Reading a nanobody interface on a PilT-domain protein

The surface to picture is a patch of helices joined by loops, where greasy and aromatic side chains sit beside several lysines. It belongs to a PilT domain protein from Nitrospirota, and the binder covering it is a nanobody of 117 residues. Every structure and every binding outcome described here is computed, not measured by experiment. Whether any of these designs really binds is unknown.

Target sequence: MLFVFVDTSALVAFFDKSDNHHLEAIAKMKVIKQQKIKLLMSDYIFDETVTMVLAKVGHKIAVEVGESILNQHIIKIVSLSDAIKRRAWEYFKRHNDKIYSFTDCTSFVLMEEKGISYYFSFDDDFKRAGFIDIYRRYL
Starting nanobody: EVQLVESGGGLVQTGGSLRLSCTASGSMSIFDEMGWYRQVPGTQYELVAGITSIGRIVYEDSVKGRFTISRDNAKNTLYLQMNSLKPEDTGMYYCAGLIILRISWSWGQGTQVTVSS

The two are predicted to dock like this:
């Protein structure tokens, strides 16, 4: 079973009909489901996704999105341990030459710990951190 | 469970036209998004054209200006008008509808499009 890390940009693109990447996110999610690929996200990504949908669209839609993510089997949500958060903080301090959010740093550390090399994201930061776009897995 | 059935595929010469239809067995308005996908043997499925419930449309770059997607909810039918067809357009064409909050697709069995030189 292949795990692929999914970030906020991909989730927002999938759930928000007005997003510039919406139809691309749908096409990629369709392939992921057909290939029985499992998506993995952290609780920080869940927080960021629901919070962004709240601000961008509204409370009712944010609840529906959160319920959708919680009530399906395609996306596994992992709680970040204190150890991962401490490693992510060190990673954040060390990379002063790049514009990584702390949430990005937690994602990178989690991926390293889980041995996950592939991501589903529309954010260039994952490529910069040395991870591989899931698109290349299908070529 | 809404079923989708494609029709309108066939054999056509380069430069010709085809109109694909996708008819839903129930209300197509349940779908947040609908689209046409194609598969060339040995490749992955690719989105050819998509349309949202709010009317936003996207096309794959290679079909822009040649293909037109449209949706008629009253007839429960999604269309793909395919003009100026090229051999590269040959493939199995699938209609799909998505319920976003369920992360759930309904997908047709496909219709073959073959474009001869």
């Amino acid at each position: 079973m292949l795990f692929v890390f999914v970030d906020t940009s991909a989730l927002v693109a999938f759930f928000d009909k007005s997003d510039n990447h919406h139809l691309e996110a749908i096409a990629k999610m369709k392939v992921i489901k057909q290939q029985k690929i499992k998506l993995l996200m952290s609780d920080y990504i869940f927080d960021e996704t629901v919070t962004m949908v709240l601000a961008k669209v509204g409370h009712k839609i944010a609840v529906e999105v959160g319920e959708s993510i919680l009530n399906q089997h395609i996306i596994k949500i992992v709680s970040l341990s204190d150890a991962i958060k401490r490693r992510a903080w060190e990673y954040f301090k060390r990379h002063n030459d790049k514009i990584y959010s702390f949430t990005d740093c937690t994602s990178f550390v989690l991926m390293e710990e889980k041995g996950i090399s592939y991501y589903f994201s529309f954010d260039d930061d994952f490529k910069r951190a040395g991870f591989i776009d899931i698109y290349r897995r299908y070529l | 469970e809404v079923q989708l059935v494609e029709s309108g595929g066939g054999l056509v010469q380069t430069g010709g036209s085809l109109r694909l239809s996708c008819t839903a067995s129930g209300s197509m308005s349940i779908f947040d998004e609908m689209g046409w996908y194609r598969q060339v043997p040995g490749t992955q499925y690719e989105l050819v054209a998509g349309i949202t419930s709010i009317g936003r449309i996207v096309y794959e770059d290679s079909v822009k200006g040649r293909f037109t997607i449209s949706r008629d909810n009253a007839k429960n039918t999604l269309y793909l008008q395919m003009n100026s067809l090229k051999p590269e357009d040959t493939g199995m064409y699938y209609c799909a509808g998505l319920i976003i909050l369920r992360i759930s697709w309904s997908w047709g069995q496909g219709t073959q499009v073959t474009v001869s030189s």

On the target, Phe14 and Phe15 lie near the end of one helix, a loop carries Lys17 and Asp19, and the next helix presents His22, Leu23, Ile26, Met29, Lys30 and Lys33. Glu64, Val65 and Ser68 lie on a further helix, with Gln72 and Ile74 in the loop beyond. In the starting model the binder's CDR1 and CDR2 sit mostly over Lys17 to Ile26, while CDR3 reaches across the phenylalanines towards Ser68 and Gln72. The starting design is the first baseline, and each step changes the baseline of the moment.

1. Q: In CDR2, Ser53 hydrogen bonds to the target's Lys17 and Val58 packs against Leu23. What follows from serine 53 to glutamate with valine 58 to arginine?
A: The pair ranks lower, and the baseline stays. The model gives no clear placement for either new side chain, so there are no contacts to read. One possible reason is that charged arginine suits greasy Leu23 less well than valine, but the two mutations are not separated.

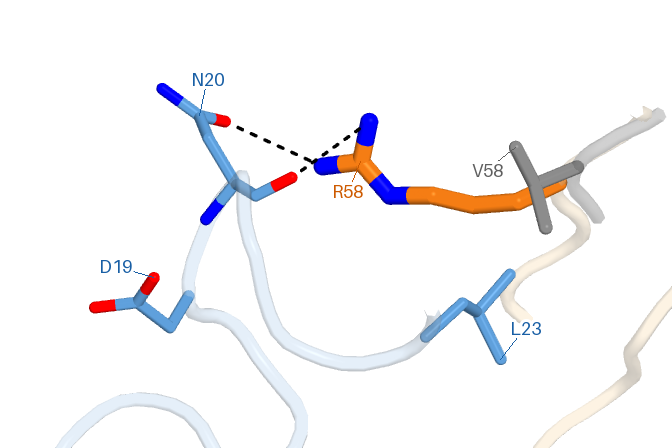
Valine 58 to arginine, old side chain gray and new one orange, near the target's Asp19, Asn20 and Leu23 in blue. Throughout, dashed lines are the polar contacts of just the one model drawn; the description keeps to bonds found in a majority of the models.

2. Q: Thr52 in CDR2 only grazes the target's Leu23, while Leu98 in CDR3 rests on Ile26. What do threonine 52 to tryptophan and leucine 98 to tyrosine do together?
A: This version scores far below the baseline, which is kept. Neither new side chain is placed with confidence. Both are larger than what they replace, so crowding is a fair guess, though either could be responsible.

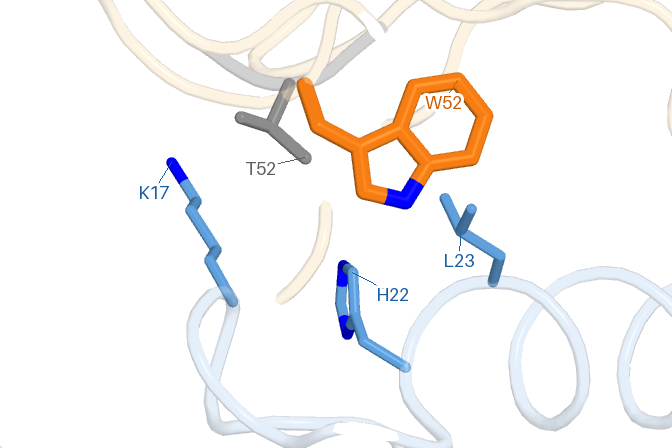
Threonine 52 to tryptophan, with the target's Lys17, His22 and Leu23.

3. Q: Ile100 in CDR3 lies against the target's Phe14, Phe15 and Lys17. How does isoleucine 100 to arginine fare on its own?
A: It is predicted to bind far more weakly, so the baseline is unchanged. The new pose is uncertain, but a positive charge placed near Lys17 and two greasy rings is a likely source of trouble.

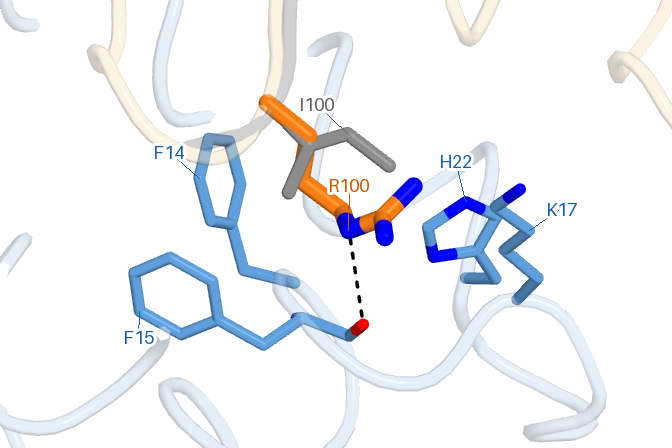
Isoleucine 100 to arginine, with the target's Phe14, Phe15, Lys17 and His22.

4. Q: Glu33 in CDR1 hydrogen bonds to the target's His22 and packs on Ile26; Thr52 still just grazes Leu23. What comes of glutamate 33 to tyrosine with threonine 52 to alanine?
A: The double mutant ranks far higher and becomes the new baseline. Tyr33 gives up the bond to His22 but packs on both Leu23 and Ile26, while Ala52 touches Leu23 as lightly as before. Nearby, the binder's Ile54 now packs on Lys17 and Ser53 loses its hydrogen bond there. An aromatic ring probably suits this greasy spot, though the pair shares the credit.

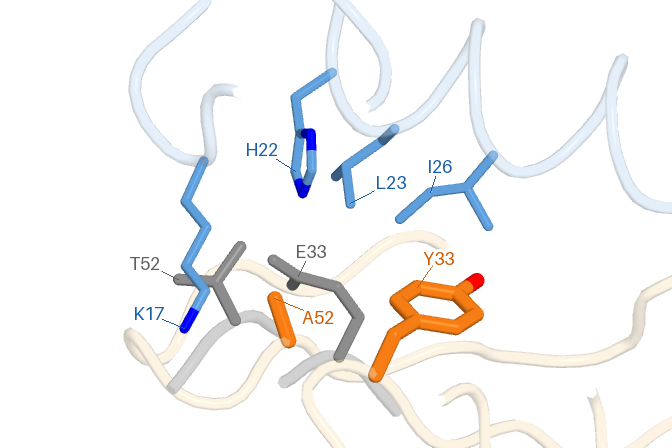
Glutamate 33 to tyrosine and threonine 52 to alanine, with the target's Lys17, His22, Leu23 and Ile26.

5. Q: Ile57 in CDR2 has a slight contact with the target's Leu23, and Arg102 in CDR3 has slight ones with Ser68 and Gln72. Do isoleucine 57 to leucine and arginine 102 to glutamate matter?
A: Together they do: the design scores far below the baseline, which stays. No dependable pose emerges, and such light contacts do not explain so large a drop. Arginine to glutamate reverses a charge, which may contribute, but nothing here isolates it.

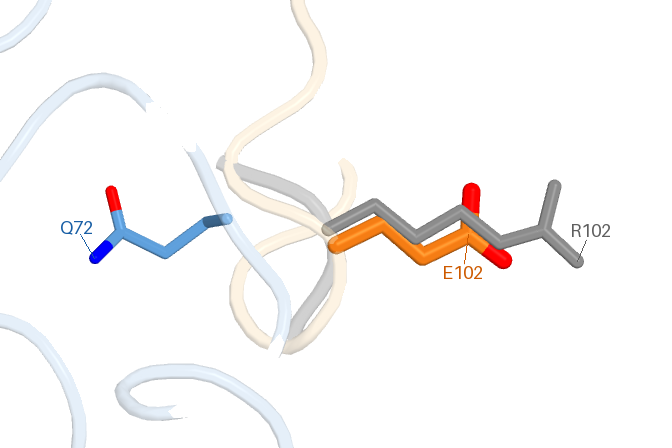
Arginine 102 to glutamate, with the target's Gln72.

6. Q: Ile103 in CDR3 packs on the target's Phe14, Phe15, Met29 and Gln72, and its backbone hydrogen bonds to Lys33. What does isoleucine 103 to phenylalanine change?
A: Predicted binding becomes far weaker, and the baseline holds. Yet Phe103 keeps the backbone bond and its packing on Phe14 and Phe15, and adds Ser68, Ile74 and Ile75 while leaving Met29. Elsewhere Ile100 loses Lys17 and Trp105 trades Met29 for Ile26. The contacts do not account for the result; a longer list is not automatically a better interface.

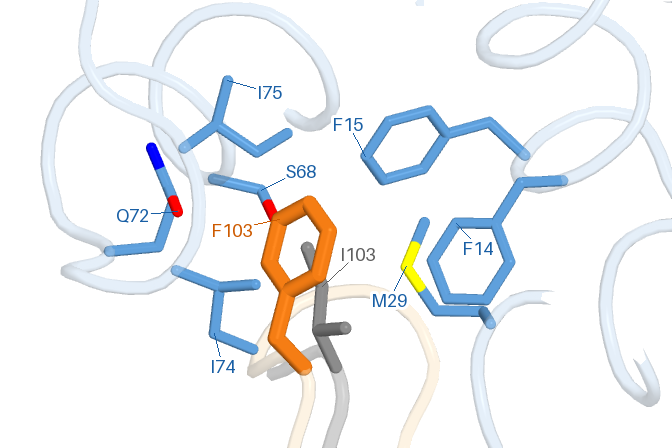
Isoleucine 103 to phenylalanine, with the target's Phe14, Phe15, Met29, Ser68, Gln72, Ile74 and Ile75.

7. Q: Ile54 in CDR2 packs on the target's Lys17. What happens with isoleucine 54 to asparagine?
A: This mutation ranks higher and is carried forward as the baseline. The side chain of Asn54 hydrogen bonds to the backbone of Lys17, Ser53 regains its own bond to Lys17, and the framework's Gln44 bonds to the target's Gln35. The likely reason is polarity: asparagine can make a side-chain hydrogen bond, and isoleucine cannot.

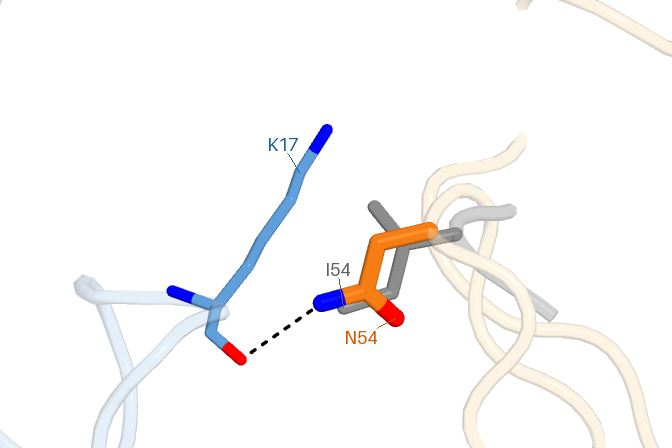
Isoleucine 54 to asparagine, with the target's Lys17.

8. Q: With Asn54 in place, Ile103 packs on the target's Phe14, Met29, Lys33 and Gln72 and keeps its backbone bond to Lys33. Does isoleucine 103 to phenylalanine behave differently now?
A: No, it again scores far below the baseline, which remains. Phe103 packs on Phe14, Phe15, Gln72, Ile74 and Ile75, but the backbone bond to Lys33 is gone, as is one from Arg102 to Gln72. Those losses may hurt, yet the Lys33 bond survived in step 6 with a similarly large drop, so it cannot be the whole story.

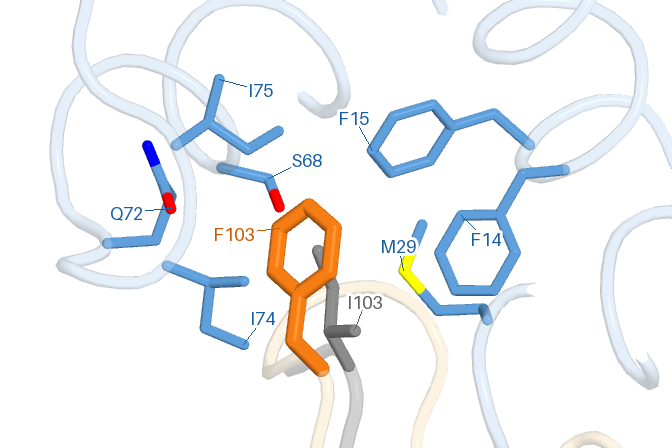
Isoleucine 103 to phenylalanine beside Asn54, with the target's Phe14, Phe15, Met29, Ser68, Gln72, Ile74 and Ile75.

9. Q: Ile99 in CDR3 has no steady contact with the target, and Ile103 sits as in step 8. What if isoleucine 99 to valine accompanies isoleucine 103 to phenylalanine?
A: The pair is predicted to bind more weakly than the baseline, which stays, though the drop is plain rather than large. Phe103 keeps Met29 and the Lys33 backbone bond, and also reaches Phe15, Ser68, Ile74 and Ile75; Arg102 still loses Gln72. Val99 touches nothing steadily, so the contacts do not show how it might soften the loss.

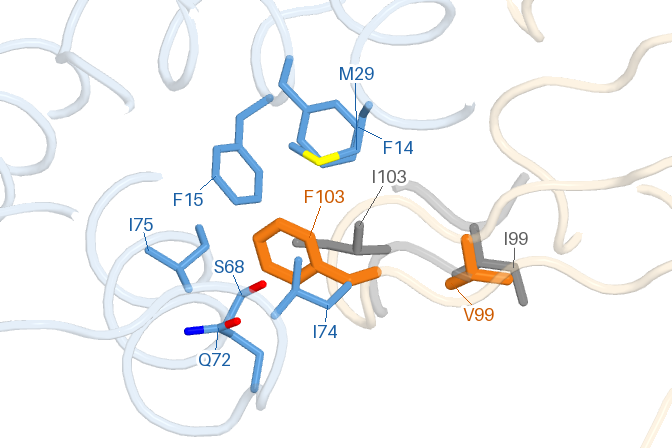
Isoleucine 99 to valine and isoleucine 103 to phenylalanine, with the target's Phe14, Phe15, Met29, Ser68, Gln72, Ile74 and Ile75.

10. Q: Leu101 in CDR3 packs on the target's Phe15, Glu64 and Val65, with a backbone bond to Ser68, while Arg102's backbone bonds to Gln72. What do leucine 101 to methionine and arginine 102 to leucine bring?
A: They rank far lower, leaving the baseline alone. Met101 reproduces every contact of Leu101, whereas Leu102 merely grazes Ser68 and loses the bond to Gln72. That lost bond may matter, but it seems a thin explanation for the size of the fall.

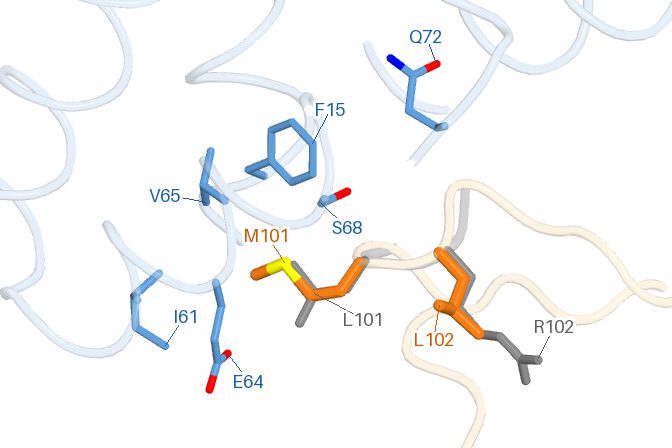
Leucine 101 to methionine and arginine 102 to leucine, with the target's Phe15, Ile61, Glu64, Val65, Ser68 and Gln72.

11. Q: Ile57 still only skims the target's Leu23. What does isoleucine 57 to threonine do?
A: It scores level with the baseline, which is retained. Thr57 skims Leu23 in the same way, so a swap at the edge of the interface probably has little to disturb.

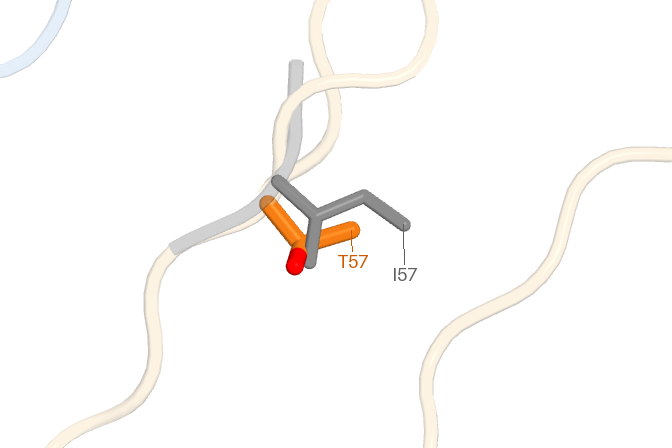
Isoleucine 57 to threonine, where no target residue lies close enough to be drawn.

12. Q: The side chain of Arg56 in CDR2 hydrogen bonds to the backbone of the target's Lys17 and Asp19. What follows from arginine 56 to leucine?
A: The design is predicted to bind far more weakly, and the baseline stands. Leu56 only brushes Leu23, and Asn54 loses its bond to Lys17 as well. Leucine's side chain cannot hydrogen bond, which plausibly leaves the loop backbone unsatisfied.

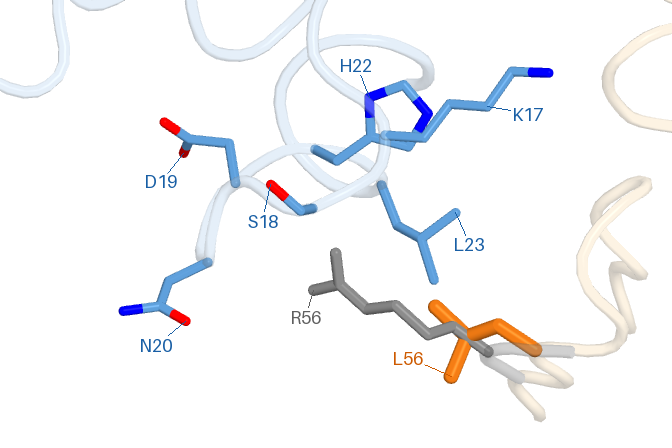
Arginine 56 to leucine, with the target's Lys17, Ser18, Asp19, Asn20, His22 and Leu23.

13. Q: Ile100 packs on the target's Phe14 and Phe15, and Ile103 on Phe14, Met29, Lys33 and Gln72 with its backbone bond to Lys33. Can isoleucine 100 to valine and isoleucine 103 to leucine stand in for them?
A: Not by this prediction: the pair ranks far below the baseline, which is kept. Val100 holds both rings, and Leu103 loses only its packing on Lys33. Further off, though, Asp32 loses its salt bridge to Lys17 and Ser53 its hydrogen bond there. Those polar losses may explain part of the drop, without showing which mutation causes them.

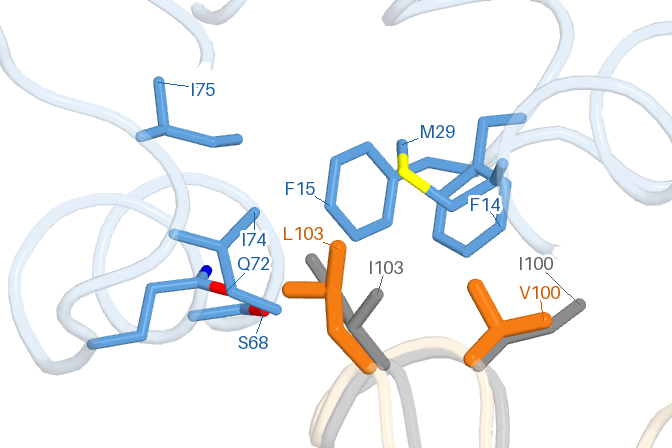
Isoleucine 100 to valine and isoleucine 103 to leucine, with the target's Phe14, Phe15, Met29, Ser68, Gln72, Ile74 and Ile75.

14. Q: Ala52 barely reaches the target's Leu23, and Ile103 keeps the baseline contacts given in step 13. What happens with alanine 52 to valine and isoleucine 103 to tryptophan?
A: Together they score above the baseline and replace it. Val52 packs on Lys17, His22 and Leu23. Trp103 covers Phe14, Phe15, Met29, Ile69, Gln72, Ile74 and Ile75, keeps the backbone bond to Lys33, and hydrogen bonds through its side chain to Ser68. Tryptophan pairs a large aromatic surface with the ability to hydrogen bond, which phenylalanine's side chain lacks; that may help, but Val52 may too.

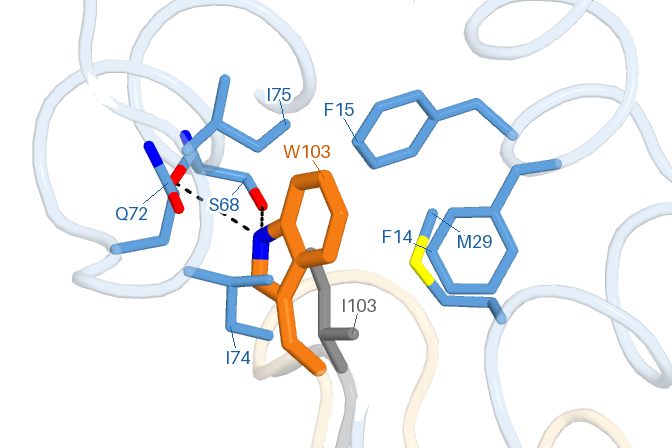
Isoleucine 103 to tryptophan, with the target's Phe14, Phe15, Met29, Ser68, Gln72, Ile74 and Ile75.

15. Q: Asn54 hydrogen bonds to the backbone of the target's Lys17. How does asparagine 54 to leucine compare?
A: It ranks far lower, so the baseline is unchanged. Leu54 packs on Lys17 but cannot replace the hydrogen bond, the probable weakness. Trp105 also loses Met29.

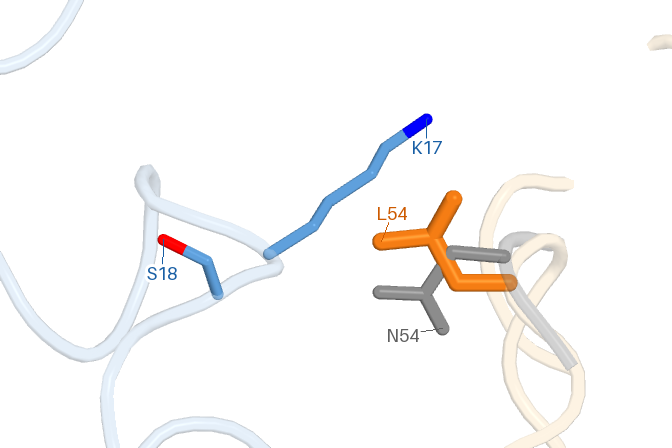
Asparagine 54 to leucine, with the target's Lys17 and Ser18.

16. Q: Asn54 makes that same bond to Lys17 in the baseline. What if the residue stays polar but gains a negative charge, asparagine 54 to aspartate?
A: Predicted binding is again far weaker, and the baseline remains. Asp54 just grazes Lys17, with no hydrogen bond or salt bridge modelled, and Arg56 loses its bond to Asp19. The missing bonds are a likely reason; an opposite charge near a lysine does not guarantee a useful contact.

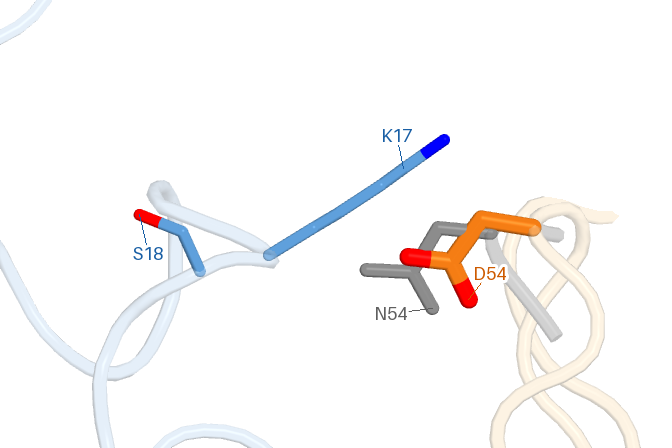
Asparagine 54 to aspartate, with the target's Lys17 and Ser18.

The overall best is the design from step 14. It ranks far above the start, with a confidently predicted interface, and differs by Tyr33, Val52, Asn54 and Trp103.

Final nanobody: EVQLVESGGGLVQTGGSLRLSCTASGSMSIFDYMGWYRQVPGTQYELVAGIVSNGRIVYEDSVKGRFTISRDNAKNTLYLQMNSLKPEDTGMYYCAGLIILRWSWSWGQGTQVTVSS

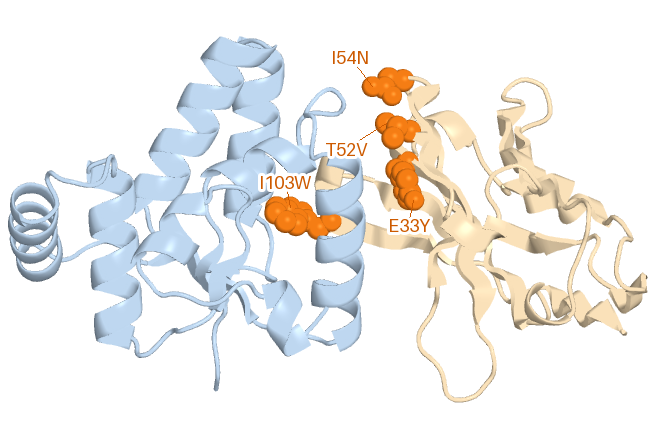
The whole final complex, target pale blue and binder pale orange, with the side chains that differ from the start as orange spheres.

What does this target want from a binder? Around the Lys17 loop, the predictions favor side chains that hydrogen bond to its backbone. Asparagine at 54 outranks isoleucine, leucine and aspartate, and arginine at 56 outranks leucine. Asp32, never mutated, adds a salt bridge to Lys17 that seems worth preserving.

Over Leu23 and Ile26, the favored choices are tyrosine at 33 and a modest greasy residue at 52, though both arrived with partners. Valine at 58 also fits here; arginine fared worse there, but alongside another mutation.

Against Phe14 and Phe15, the predictions favor keeping position 100 greasy: arginine alone is strongly disfavored, and valine was tried only with a second change. Position 103 is the most particular. Phenylalanine does poorly in all three settings, leucine fails in a pair, and tryptophan succeeds beside Val52. Leucine at 101 and arginine at 102 are best left alone until tested singly, while position 57 tolerates threonine.

The general habit to avoid is judging by contact count. Here the predictions reward the right chemistry in the right place, and sometimes the contacts do not reveal why.